# Designing a minibinder against a Streptococcus equi YopX family protein

The target is a YopX family protein from Streptococcus equi.

Target sequence: MNKEFRVWDSLCKEMNLVEIINYEDSKIYPFCKEGFKRIMHFDEAVLMQLAYYDDNVVIYDKDILRDSNSGKLGVVVYSYKHCVWKVITQTKDELLFDWLDCDVVGNAYENPELLKGIW

Starting binder sequence: MWVATTEDGTRARLRVFRDDDGDIVVELAGPDEPVDPSEISDPALARAVLQRLFSNQPVRSVEPAR

Folding the sequences together gives this model.
């Protein structure tokens, strides 16, 4: 099973793990409801890369995290300038590795209401 | 080929067909894409498939493409 990406389908309003990315014909095959397949094209899809995982937590690009100690919210973003995963908060940008004691409480596509306090 | 309109007014041209595994496949179609013989042609079945797939965004209408 390919866990490296998930994909947001803005037409169906659904987040799914990606089974196959076919670069030859620019198609994405998300895991879908039993008996169904939704073939997506690169230009209609928002792919989100796996940022971190261990036995306790799985964190993707654009996940919204709640720090376990402070209760503060932040959103996971890749910094291409610094080549590192960051968590964007209301006050500052922090490193993802400093946020691993957290809960994943949503993501930017399924829970845009949680972003109001962040950006 | 089908045109689905969601309750929020989004319109999409969609192919609905069965693949070799027997799964029903839904794929966004280009405006000039020709009709594939493997496509489902039954309007009631196409509507049911699209309504089930769009469970997070209700479908207002499903019409055959002109």
């Amino acid at each position: 099973m390919n866990k490296e990406f998930r994909v947001w389908d803005s037409l169906c309003k659904e987040m799914n793990l990606v089974e196959i990315i076919n670069y030859e014909d620019s198609k994405i095959y998300p895991f879908c409801k039993e008996g169904f397949k939704r073939i997506m094209h690169f230009d209609e899809a928002v792919l989100m890369q796996l940022a971190y995982y261990d036995d306790n937590v799985v964190i993707y690009d654009k996940d919204i995290l709640r720090d376990s100690n402070s209760g503060k919210l932040g959103v996971v973003v890749y910094s291409y300038k610094h080549c590192v995963w960051k968590v964007i908060t209301q006050t500052k940008d922090e490193l993802l590795f400093d946020w691993l004691d957290c809960d994943v409480v949503g993501n930017a596509y399924e829970n845009p209401e949680l972003l109001k306090g962040i950006w | 080929m089908w045109v689905a309109t969601t309750e929020d007014g989004t319109r999409a041209r969609l192919r609905v067909f069965r693949d070799d595994d027997g799964d029903i496949v839904v794929e966004l179609a280009g405006p000039d894409e020709p009709v594939d013989p493997s496509e489902i042609s039954d309007p009631a079945l196409a509507r049911a498939v699209l309504q089930r797939l769009f469970s997070n965004q209700p479908v207002r209408s499903v019409e055959p493409a002109r």

All structures and binding changes here are computed rather than measured, reflecting how a structure prediction model judges each variant's interface.

## Step 1: V26F + R52S

What happens when the binder takes V26F in strand 3 and R52S in its helix? Predicted binding is far weaker.

In the starting design, V26 forms backbone hydrogen bonds with target K37 and I39, while R52 rests against target F36 and makes a backbone hydrogen bond to K33. The variant cannot be placed reliably on the target, and we cannot separate the effects of the two mutations. Neither is kept.

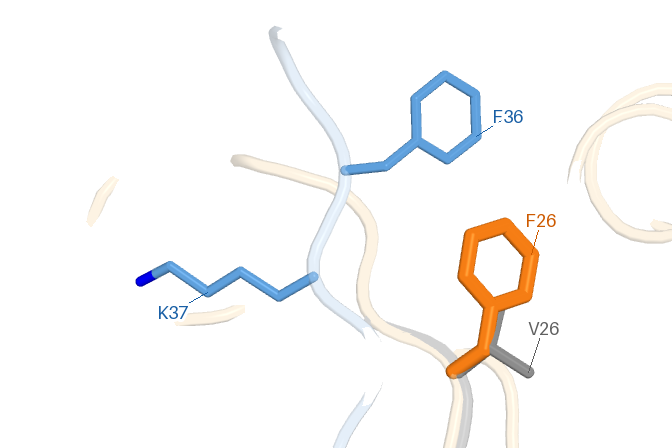
V26F is overlaid on the earlier pose near target F36 and K37, with the old side chain gray, the new one orange and target residues blue. Each close-up shows one of several predicted models, with close polar atoms joined by dashes; the text counts only contacts that most of the models share.

## Step 2: D19E + L28I

How about two conservative mutations, D19E in strand 2 and L28I in strand 3? They are predicted to be tolerated, with essentially no change in rank.

The longer glutamate preserves the salt bridge to target K37. Isoleucine touches target E44, as leucine does, and also reaches L11, while binder R52 loses its hydrogen bond to target K33. With no net gain, we stay with the starting design.

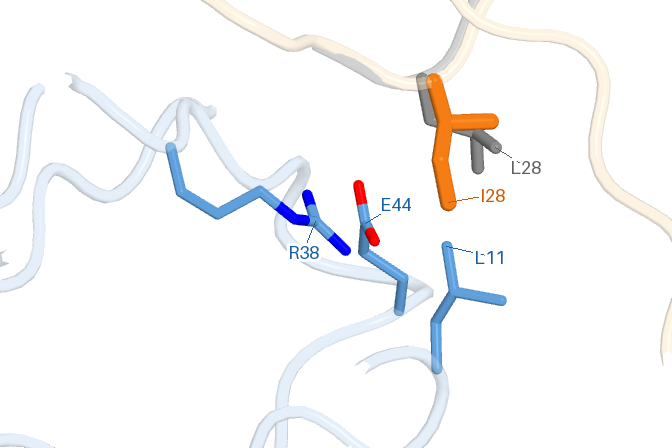
L28I is shown with target L11, R38 and E44.

## Step 3: I24M + F54I

Can we trade hydrophobic residues for other hydrophobic residues, with I24M in strand 3 and F54I in the helix? This variant ranks far lower and is dropped.

I24 pairs its backbone with target G35 and K37 and leans on F36, while F54 covers target L11 and C12. After the swap, no dependable binding pose emerges. Shape probably matters at one or both sites, beyond hydrophobicity alone.

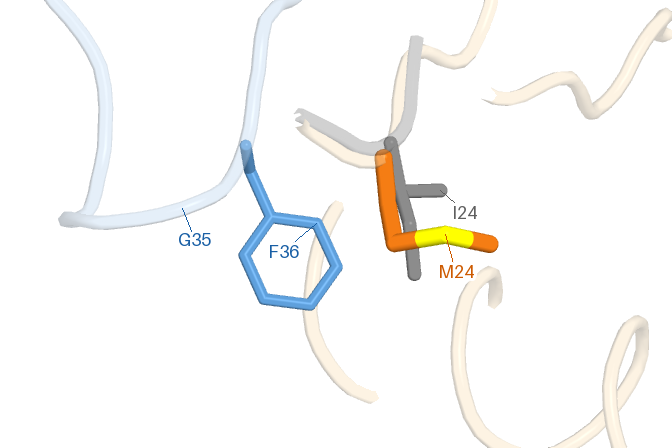
I24M is superimposed on the earlier pose beside target G35 and F36.

## Step 4: D19H + L28V

What do you expect from D19H + L28V, which removes a charge and shortens a side chain? Predicted affinity is higher, and this becomes the best design so far.

H19 gives up the salt bridge to target K37 and finds no consistent partner. V28 still meets target E44. Elsewhere, binder E27 stops packing against target H41, and binder R52 loses its hydrogen bond to target K33. These contacts do not explain the gain. Valine's preference for strands may help, but neither mutation is tested alone.

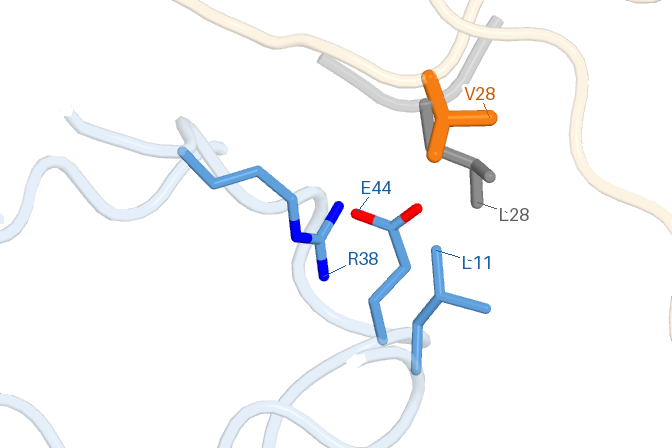
L28V appears among target L11, R38 and E44.

## Step 5: Q57N

Does shortening a loop side chain by one methylene, Q57N, matter? The variant is predicted to bind more tightly, so we carry it forward.

Like glutamine, asparagine hydrogen-bonds to the backbone of target L11 and nestles against C12 and K13. The differences lie elsewhere: binder D8 gains a salt bridge to target K13, and binder E27 again packs against target H41. Perhaps the shorter amide lets the binder settle more closely.

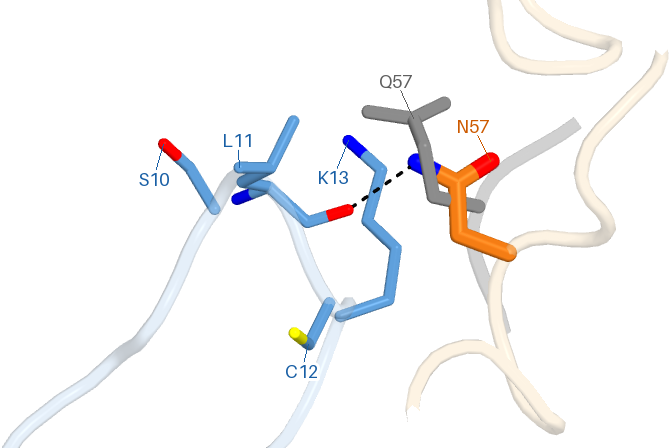
Q57N is shown beside target S10, L11, C12 and K13.

## Step 6: A12W + D23E

What if side chains grow in strands 2 and 3, through A12W + D23E? The pair is predicted to be very damaging and is set aside.

Tryptophan touches target L11, just as alanine does. E23 keeps the salt bridge to target K37 but packs against C32 instead of G35 and K37. Binder R52 and L53 gain contacts with target E34 and R38, respectively. However, the binder loses the salt bridges from D8 to target K13 and from D21 to target K37, along with a contact H19 has by now formed with K37. The added bulk may shift the whole interface.

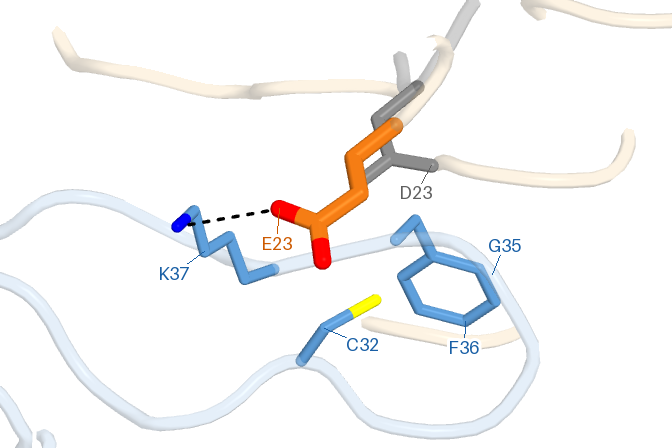
D23E is drawn with target C32, G35, F36 and K37.

## Step 7: H19D + V26F

Suppose we restore aspartate with H19D and revisit V26F: where does the design land? It ranks lower, so H19 and V26 stay.

D19 replaces histidine's packing against target K37 with a salt bridge. F26 retains the backbone bonds to target K37 and I39 and adds contact with C12 and R38, but binder V49 comes away from target F36. The ring may nudge the helix aside, though the aspartate could also contribute.

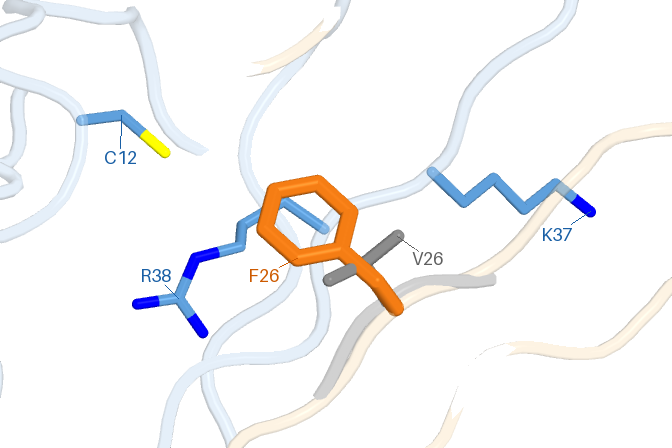
V26F is seen with target C12, K37 and R38.

## Step 8: F54Y

What does adding a hydroxyl to the helix with F54Y do? Predicted binding is much weaker, and we keep phenylalanine.

Both rings lie against target L11 and C12, so the contacts offer no explanation. One possibility is that the hydroxyl is partly buried without a hydrogen-bond partner to replace water.

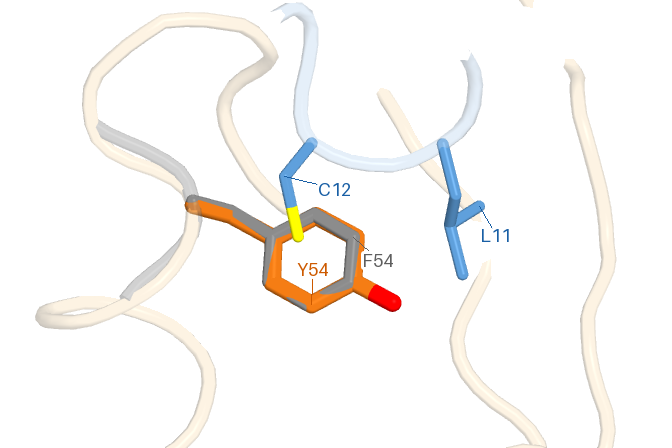
F54Y is shown next to target L11 and C12.

## Step 9: V28Y

How does an aromatic ring fare in strand 3, with V28Y? It ranks far below the best design so far, which stands.

Tyrosine keeps the backbone hydrogen bond that valine now makes to target H41, as well as the contact with E44. Neighboring binder E27, however, no longer packs against H41. Since leucine, isoleucine and valine are all accommodated here, the ring may simply be too large.

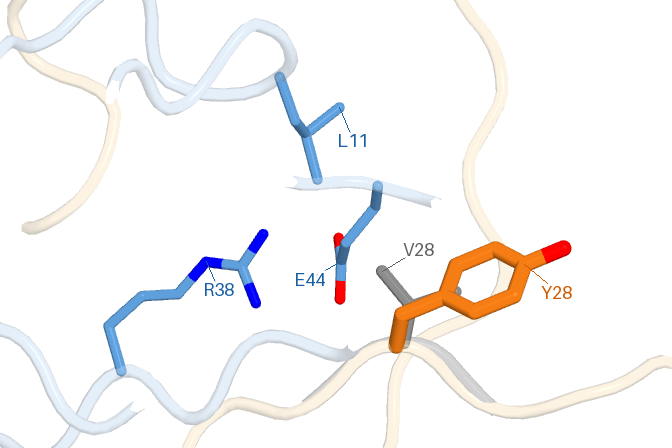
V28Y appears with target L11, R38 and E44.

## Step 10: R52S

What does R52S do by itself? Predicted affinity is far lower, and arginine is retained.

In the best design so far, R52 lies against target F36 and hydrogen-bonds to the backbone of E34. With serine, the model finds no convincing complex. Serine is probably too short to cover the ring, and this mutation could be enough to account for step 1.

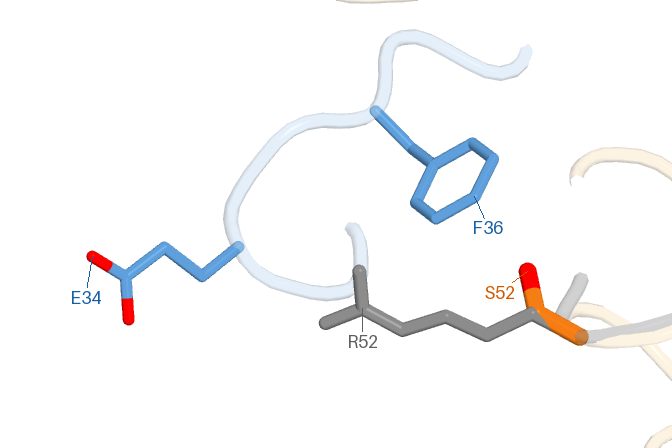
R52S is laid over the earlier pose near target E34 and F36.

## Step 11: V25A + R60T

And if we trim strands 3 and 4 with V25A + R60T? The combination is predicted to be advantageous, and both mutations join the best design so far.

V25 touches target K37 and I39, whereas alanine touches only I39. Binder position 60 has no lasting target contact before or after, so the contacts leave the gain unexplained. Alanine might ease the approach of the strands, or losing a positive charge might suit this lysine-rich site.

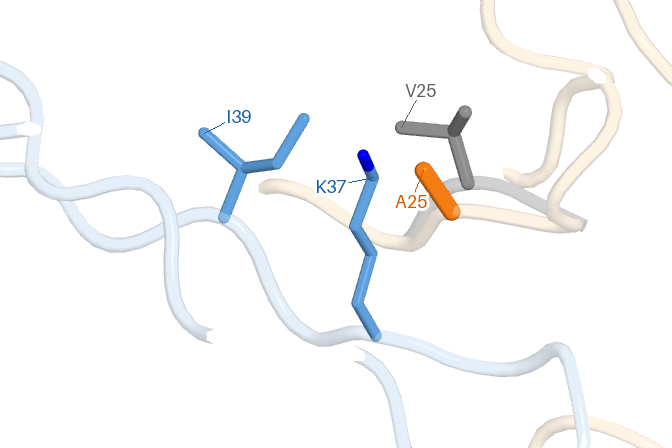
V25A is shown with target K37 and I39.

## Step 12: A25Y + V28K

What follows from giving strand 3 a ring and a charge, A25Y + V28K? The variant is predicted to bind far more weakly and is discarded.

Y25 extends beyond target I39 to Y29 and K37. K28 touches target E44 without forming a salt bridge, and loses valine's backbone bond to H41. Binder L53 gains contact with target C12 and R38, but binder H19 and D21 both lose hold of target K37. Tyrosine may displace that lysine, or K28 may disturb the strand's end.

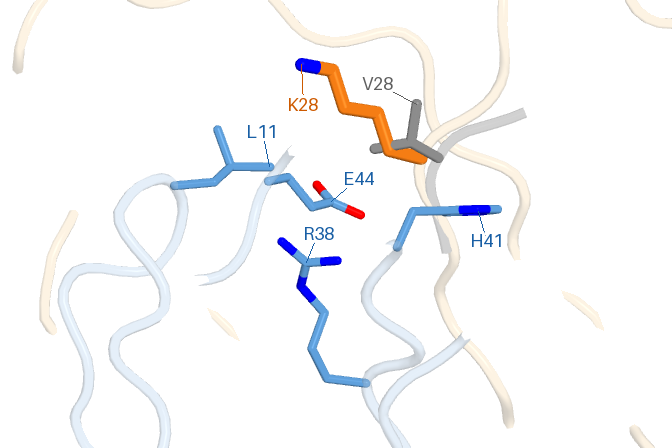
V28K is drawn among target L11, R38, H41 and E44.

## Step 13: I24D + V26I

How does the same strand respond to I24D + V26I? Predicted binding is much weaker, so neither mutation is adopted.

I24 and V26 supply the backbone pairing with target G35, K37 and I39, and the variant has no trustworthy pose. Aspartate is a plausible culprit, being a poor strand former and a poor partner for target F36, but the extra bulk of I26 cannot be cleared of blame.

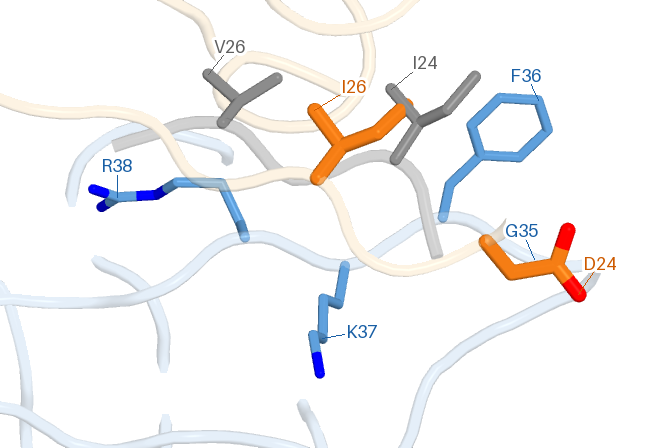
I24D + V26I is overlaid on the earlier pose with target G35, F36, K37 and R38.

## Step 14: R52I

Can a hydrophobic side chain stand in for arginine, through R52I? This mutation is predicted to be severely damaging, and R52 remains.

Arginine's contact at this stage is with target F36, and with isoleucine the binder's placement becomes uncertain. Taken with serine, this suggests a need for arginine's reach or its flat, charged tip, which can interact favorably with aromatic rings.

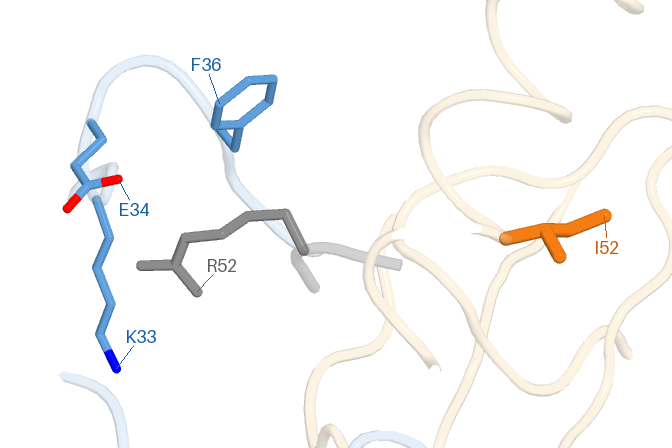
R52I is superimposed on the earlier pose beside target K33, E34 and F36.

## Step 15: A12T + L53Y

What about introducing hydroxyls with A12T in strand 2 and L53Y in the helix? The design ranks far lower and is not carried forward.

T12 maintains alanine's contact with target L11. Y53 keeps leucine's contact with target F36, reaches K37 and R38, and hydrogen-bonds to the K37 backbone. Yet binder V49 loses target F36, as in step 7. The new contacts may come at the expense of how the helix sits, although threonine could share the responsibility.

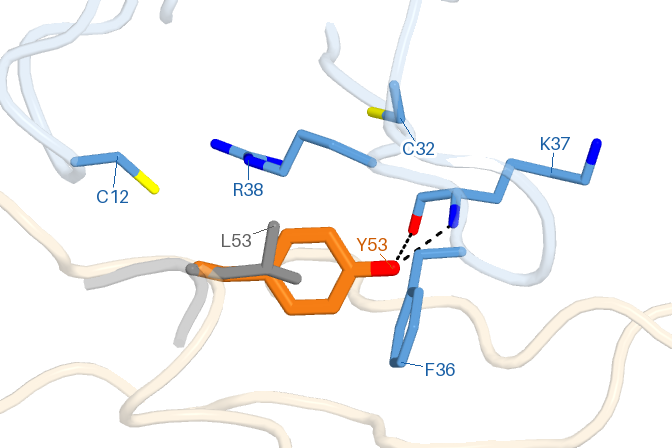
L53Y is shown with target C12, C32, F36, K37 and R38.

## Step 16: H19N

How does asparagine compare with histidine in strand 2, in H19N? Predicted affinity is lower, so histidine stays.

H19 rests against target K37, which asparagine only grazes. Binder D23 also loses its salt bridge to K37 and its packing against target G35 and K37, while binder E27 gains packing against target K27. Histidine may help position K37 for the nearby acidic residues.

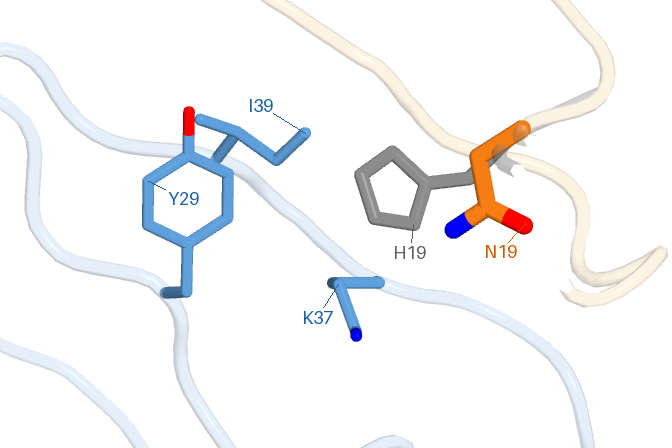
H19N appears near target Y29, K37 and I39.

## What does this target want from a binder?

The best design overall comes from step 11 and carries D19H + V25A + L28V + Q57N + R60T. Its modelled interface is confident, and its predicted binding is far stronger than that of the starting design.

Final binder sequence: MWVATTEDGTRARLRVFRHDDGDIAVEVAGPDEPVDPSEISDPALARAVLQRLFSNNPVTSVEPAR

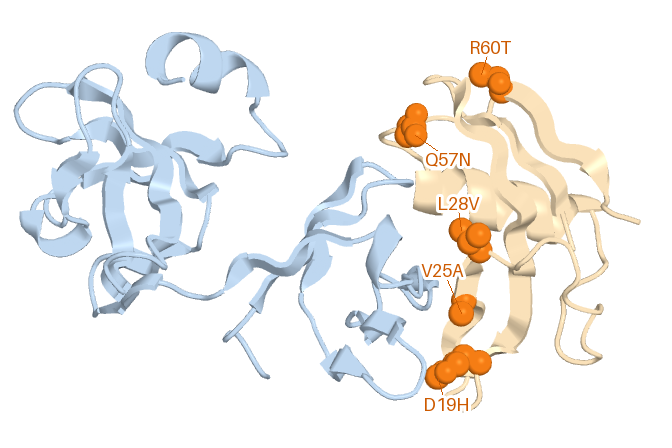
The whole final complex shows the target in pale blue and the binder in pale orange, with side chains that differ from the start as orange spheres.

The predictions favor a binder strand that pairs with the backbone of target G35, K37 and I39. Binder I24 and V26 carry that pairing, with compact side chains beside them: alanine at 25 and valine at 28, though each arrived with a second mutation.

Two hydrophobic patches support the strand. Target F36 is met by binder I24, V49, L53 and R52, whose arginine neither serine nor isoleucine can replace. Target L11 and C12 favor phenylalanine over tyrosine at binder position 54, with small A12 touching L11. Nearby, the short amides of binder N56 and N57 bond to the target backbone.

Acidic binder residues meet the target's lysines: D8 pairs with K13, D21 and D23 with K37, and E27 with K27. Binder position 19 need not add another acid, and histidine is favored there over asparagine.

The predictions argue against tyrosine at binder positions 28 and 54 and against giving up R52. Paired mutations also suggest caution with aromatic rings at 12, 25, 26 and 53, and with replacing I24. Several larger side chains reach new target residues in designs that still rank lower, so the safer course appears to be preserving the strand pairing and the packing around target F36 and K37.